# Fitting a helical minibinder to the arginine repressor

This site on the arginine repressor of Gammaproteobacteria posed a problem of mixed chemistry. Leucines and prolines lay beside glutamines, an arginine and an aspartate, so a binder had to cover nonpolar surface while accommodating groups that prefer water. Every structure and binding outcome here was computed, and none was measured.

Target sequence: MTQAKLLAAFKALLKEERYGSQGEIVEALKQQGFSNVSQSKVSRMLSKHGAVRTRNAKQEMVYCLPAEISVPSAKAPLNQLVLDIQHNDVMVIIRTSPGAAQLIARLLDSVGKKEGVLGTIAGDDTIFIAPLKVSEIDFTLEKVKSLFEAHSVVPDNAE

Starting binder: SNMTAEEASEEILALGKRMADLHRLIKEAAGRDPAAERRYKREYAESEREALVLVDILIELIQ

Co-folded model of the target and the binder:
Amino acid sequence: MTQAKLLAAFKALLKEERYGSQGEIVEALKQQGFSNVSQSKVSRMLSKHGAVRTRNAKQEMVYCLPAEISVPSAKAPLNQLVLDIQHNDVMVIIRTSPGAAQLIARLLDSVGKKEGVLGTIAGDDTIFIAPLKVSEIDFTLEKVKSLFEAHSVVPDNAE
Amino acid sequence: SNMTAEEASEEILALGKRMADLHRLIKEAAGRDPAAERRYKREYAESEREALVLVDILIELIQ
Repeated sequence: MTQAKLLAAFKALLKEERYGSQGEIVEALKQQGFSNVSQSKVSRMLSKHGAVRTRNAKQEMVYCLPAEISVPSAKAPLNQLVLDIQHNDVMVIIRTSPGAAQLIARLLDSVGKKEGVLGTIAGDDTIFIAPLKVSEIDFTLEKVKSLFEAHSVVPDNAE
Repeated sequence: SNMTAEEASEEILALGKRMADLHRLIKEAAGRDPAAERRYKREYAESEREALVLVDILIELIQ
């Protein structure tokens, strides 16, 4: 069973706005034939794809993928200017095409502290990102990566 | 005006690719063709200014 099929099923479940716990999502995926899915995998998928909790029409707190998570898709073309994203346990480092660092860094400054970015310094082709908390550097890395990937995008025509 | 966030992103990408090309052309012209070097530097600065304006527009559109 490919990861693409699992991801599609996961996104379909979240669009139903009926599942309030990760355990419910795990069980629903297992019912669709994904027998090896775990709660830890669902937790990672929820985080990776920007799932939020919201109240549905029945006033139940459920997981969903909000339609305005199109922000990552709006930034996805800029991924072609980003050559590499890594960290050294202290800072996240982005390498860009020549001259693009200032463009990408300005976007990163706009996301601010809620995405784990304390600040940035950009040269011509390199961006140094100071994480809000060094102990959360892996979180900062994943959030920065997600800004330039299309993996959390719900296609506009799918709605 | 009616530019979408996706349209802004595509334009920024196009300008960034142009800037990378100009960066290479500036290096090739350096020390060999001063007039071409000056011309490419002007084009680079223009592309950079346009790209930064579009970045600010994109930020506004996604907030």

The 63-residue binder met the target with two helices. Each mutant was compared with the template, the best design up to that point. All swaps were in the binder, and residues numbered above 63 belong to the target.

## 1. Lys17Arg

Predicted affinity fell with Lys17Arg. Arginine kept the hydrogen bond that lysine had made from helix 1 to the target's Gln80, but binder Ile59 lost contact with Arg106. The bulkier group may have shifted the binder without adding anything.

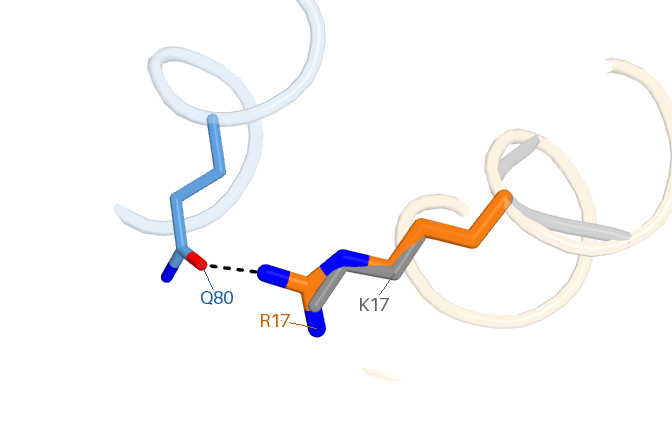
Lys17Arg by target Gln80, with the old binder overlaid on the new pose (old side chain gray, new orange, target blue). Dashes in these pictures mark polar contacts in a single prediction; the text goes by what most predictions agree on, which may be fewer bonds.

## 2. Leu13Glu

Computed binding held steady with Leu13Glu. Leucine had rested on the target's Pro77, Gln80 and Leu81, whereas glutamate lay against Leu78 and Gln80 and hydrogen-bonded to the backbone of Asn79 and Gln80. Binder Ser9 also switched its backbone partner from Ala74 to Leu78. New polar contacts apparently offset lost nonpolar ones, and the template kept leucine.

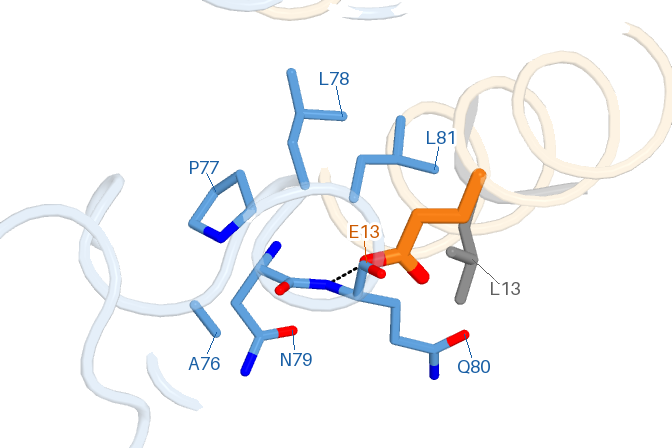
Leu13Glu beside target residues Ala76 through Leu81.

## 3. Ala5Leu/Ala20Met

Ala5Leu/Ala20Met was computed to be strongly unfavorable. Ala5 had only grazed the target's Ala74, and Ala20 its Ser97 and Pro98. The mutant had no reliable pose, so crowding by either larger side chain was only a guess.

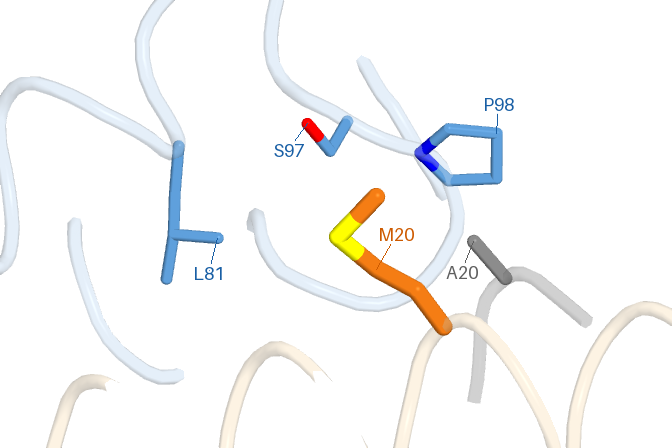
Ala20Met near target Leu81, Ser97 and Pro98.

## 4. Leu52Asp/Leu58Gln

With Leu52Asp/Leu58Gln, predicted affinity fell sharply. On helix 2, Leu52 had covered the target's Leu103 and Arg106, and Leu58 its Leu107. No dependable complex emerged. Polar groups are costly to bury against leucines, a plausible cause, though the swaps could not be judged separately.

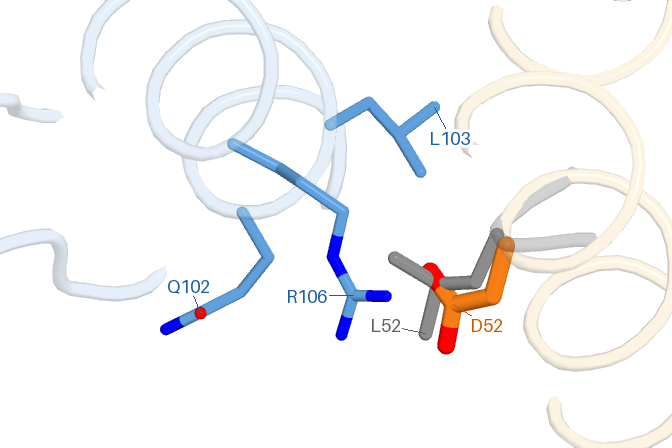
Leu52Asp overlaid on the earlier pose, with target Gln102, Leu103 and Arg106.

## 5. Tyr44Lys

Predicted affinity rose with Tyr44Lys. The tyrosine on helix 2 had merely brushed the target's Pro98, Gly99 and Asp124, while lysine formed a salt bridge with Asp124. That charge pairing probably outweighed the looser packing of binder Asp56 against Arg106. This mutant became the template.

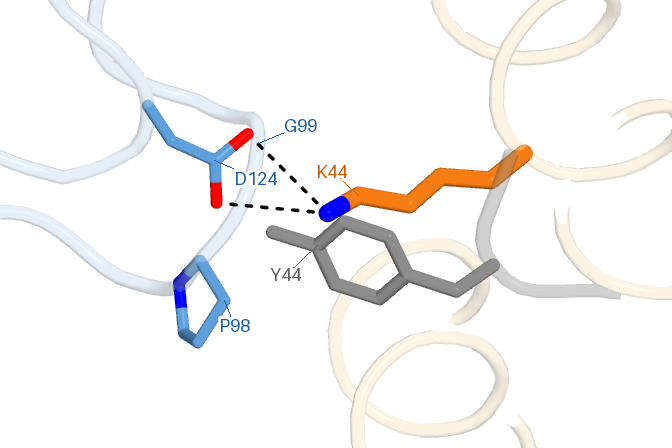
Tyr44Lys near target Pro98, Gly99 and Asp124.

## 6. Glu6Leu/Glu10Asn

Computed binding went up with Glu6Leu/Glu10Asn. Early in helix 1, Glu6 had scarcely reached the target's Ala74, but leucine settled on Pro77. Asn10 touched that proline just as Glu10 had. Covering the nonpolar ring or shedding negative charge may have helped, but neither swap could be credited alone. Both entered the template.

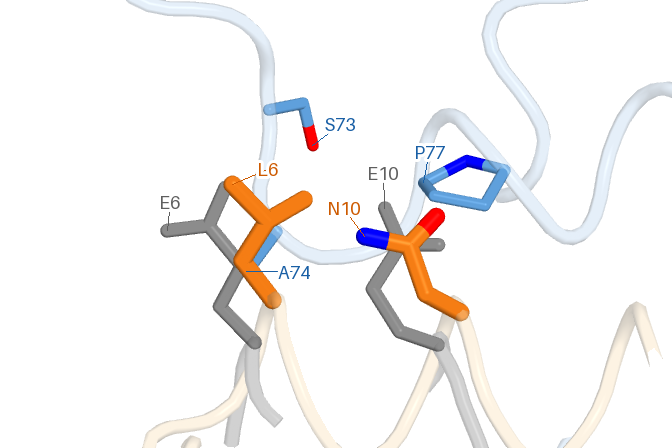
Glu6Leu/Glu10Asn beside target Ser73, Ala74 and Pro77.

## 7. Leu6Ile/Asp56Tyr

Leu6Ile/Asp56Tyr sent computed binding far down. Isoleucine kept leucine's contact with the target's Pro77 and added Ala74. Tyrosine lay against Arg106 but could not replace the salt bridge made by Asp56. Losing that charge pair was the likelier cause, although it was not tested alone.

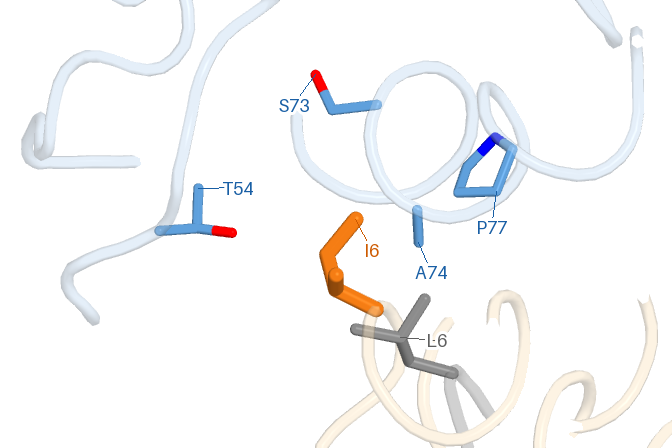
Leu6Ile near target Ser73, Ala74 and Pro77.

## 8. Glu48Val

Glu48Val left predicted affinity about the same. Glutamate on helix 2 had leaned on the target's Gln102, and the shorter valine only skimmed Gly99, Gln102 and Leu103. The original contact seemed to be worth little. The template was unchanged.

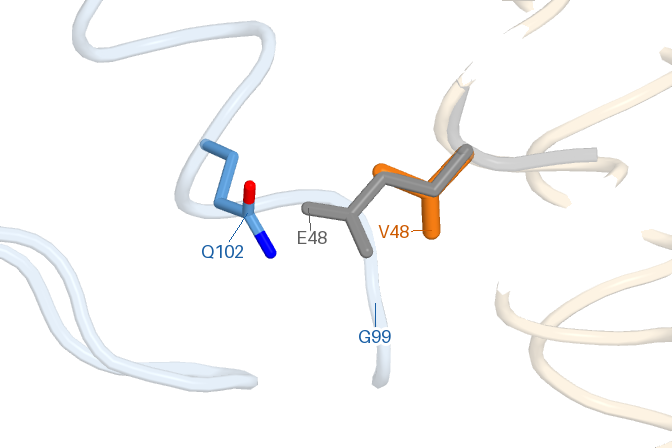
Glu48Val by target Gly99 and Gln102.

## 9. His23Lys

Predicted affinity fell steeply with His23Lys. Histidine on helix 1 had rested on the target's Pro98. Lysine kept that contact and added a salt bridge to Asp124, so the contacts did not explain the loss. Perhaps it competed with binder Lys44 for the aspartate, or fitted the proline less well than a ring.

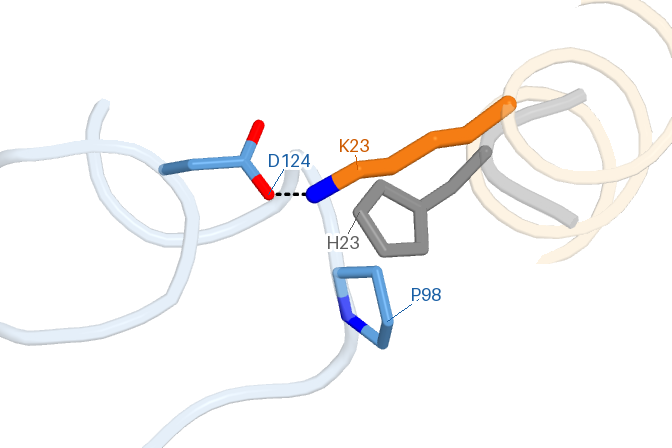
His23Lys with target Pro98 and Asp124.

## 10. Ser9Ala/Ala20Glu

Ser9Ala/Ala20Glu was computed to be unfavorable. Alanine at position 9 still touched the target's Pro77 and Leu78 but lacked serine's hydrogen bond to the Ala74 backbone. Glu20, like Ala20, hardly met Ser97 and Pro98. Either the missing bond or a larger, unpaired charged side chain could have been responsible.

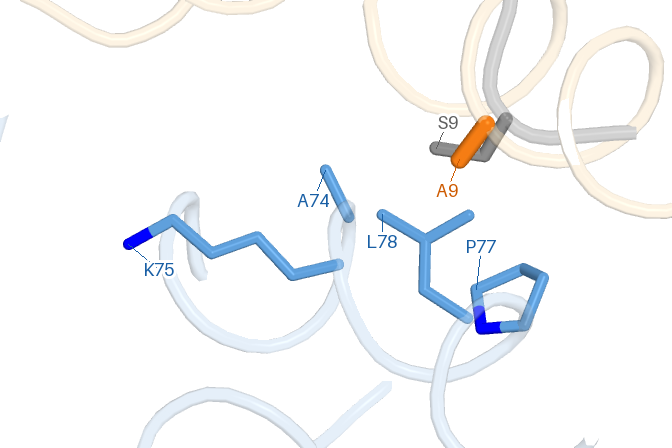
Ser9Ala near target Ala74, Lys75, Pro77 and Leu78.

## 11. Glu48Ala

Computed binding barely moved with Glu48Ala. Alanine gave up the contact with the target's Gln102 and only grazed Leu103. As with valine, removing the carboxylate seemed to cost little, and the template kept Glu48.

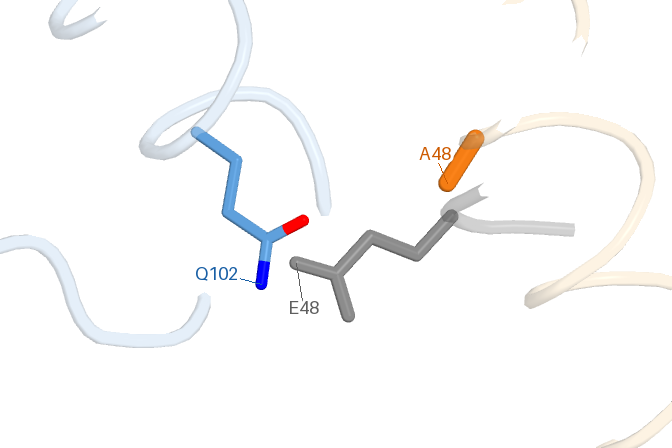
Glu48Ala by target Gln102.

## 12. Leu13Arg

Leu13Arg lowered predicted affinity. Arginine retained leucine's contacts with the target's Pro77 and Gln80 but lost Leu81. Glutamate had lost Leu81 too, yet had gained backbone hydrogen bonds. Arginine apparently offered no such compensation.

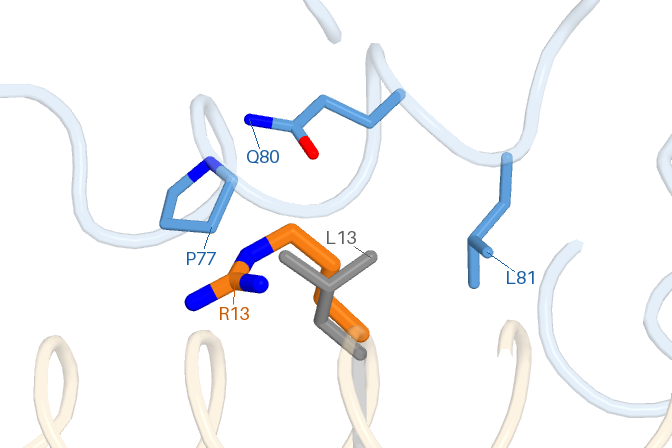
Leu13Arg with target Pro77, Gln80 and Leu81.

## 13. Ala51Gly

Ala51Gly was computed to be favorable. Alanine had sat against the target's Leu103, which glycine scarcely touched, while binder Val55 gained contact with Leu107. Glycine usually destabilizes a helix, but removing the methyl group may have let helix 2 settle more snugly. The swap joined the template.

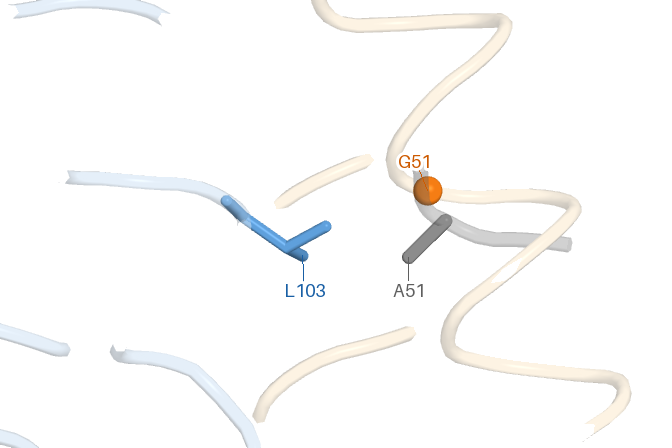
Ala51Gly next to target Leu103.

## 14. Leu52Trp

Computed binding went down heavily with Leu52Trp. Tryptophan kept leucine's contacts with the target's Leu103 and Arg106 and reached Gln102. Elsewhere, binder Met19 lost Leu103, Val55 lost Leu107, and Glu48 left Gln102 and came near the like-charged Asp124. The large ring probably wedged its neighbors out of place.

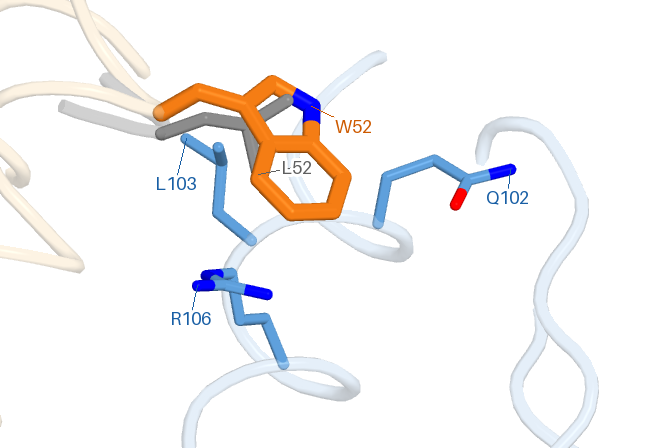
Leu52Trp among target Gln102, Leu103 and Arg106.

## 15. Ser9Ala

On its own, Ser9Ala left predicted affinity essentially unchanged. The hydrogen bond to the target's Ala74 disappeared again, while contacts with Pro77 and Leu78 remained. This pointed to Ala20Glu as the liability in mutant 10, although the template had since acquired Gly51. Ser9 stayed.

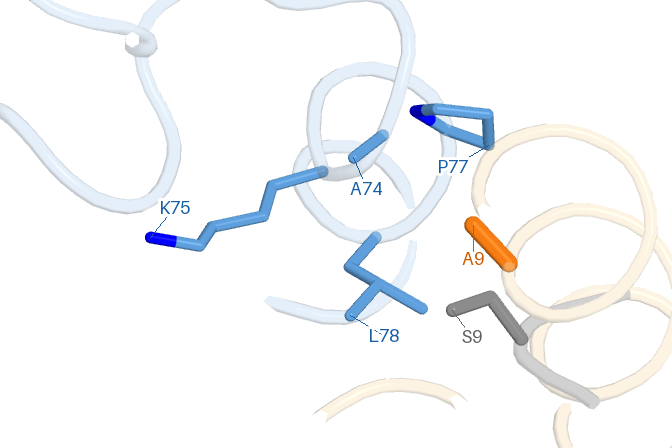
Ser9Ala beside target Ala74, Lys75, Pro77 and Leu78.

## 16. Asn10Met

Asn10Met was computed to be neutral. Methionine touched the target's Pro77 as asparagine had, so a more hydrophobic side chain seemed to find nothing extra to cover. The template kept Asn10.

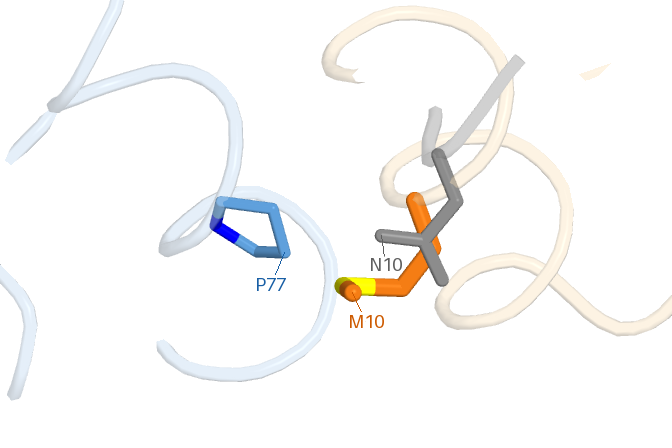
Asn10Met by target Pro77.

## 17. Leu6Glu/Glu48Gln

Computed binding stayed level with Leu6Glu/Glu48Gln. Restoring Glu6 gave up leucine's contact with the target's Pro77, while Gln48 kept the Gln102 contact and added a hydrogen bond to the Gly99 backbone. The effects may have cancelled, or both may have been small. Neither swap was retained.

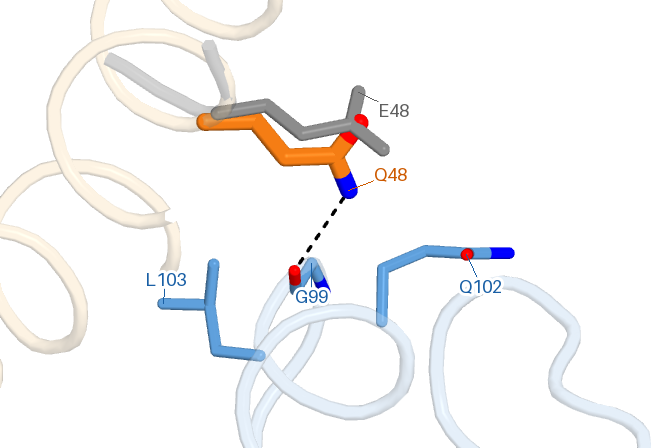
Glu48Gln near target Gly99, Gln102 and Leu103.

## What the predictions favored

The best design was mutant 13, carrying Glu6Leu/Glu10Asn/Tyr44Lys/Ala51Gly. Its predicted affinity was far above that of the start, and its interface was modelled with confidence.

Final binder: SNMTALEASNEILALGKRMADLHRLIKEAAGRDPAAERRYKREKAESEREGLVLVDILIELIQ

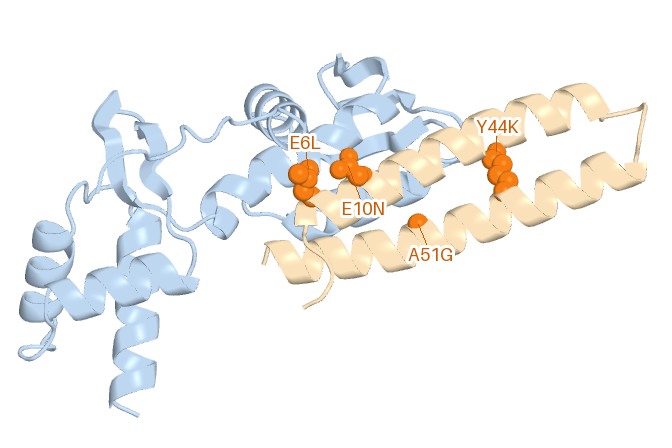
The final complex, with the target pale blue, the binder pale orange and side chains changed from the start as orange spheres.

The predictions favored medium-sized nonpolar side chains on helix 2, where Leu52, Val55 and Ile59 covered the target's Leu103, Arg106 and Leu107, with glycine preferred to alanine at position 51. Complementary charges accompanied this patch: Lys44 paired with the target's Asp124, and Asp56 with its Arg106.

On helix 1, Leu6, Ile12 and Leu13 covered the target's surface from Pro77 to Leu81, although glutamate was tolerated at 13. Lysine was preferred to arginine at 17, facing Gln80, and histidine to lysine at 23, facing Pro98. Positions 9, 10 and 48 accepted the alternatives tried.

The predictions argued against tryptophan at 52, arginine at 13 and a second lysine reaching for the target's Asp124. Less certainly, because the evidence came from paired swaps, they also discouraged enlarging Ala5 or Ala20, making Leu52 and Leu58 polar, and giving up the charge on Asp56.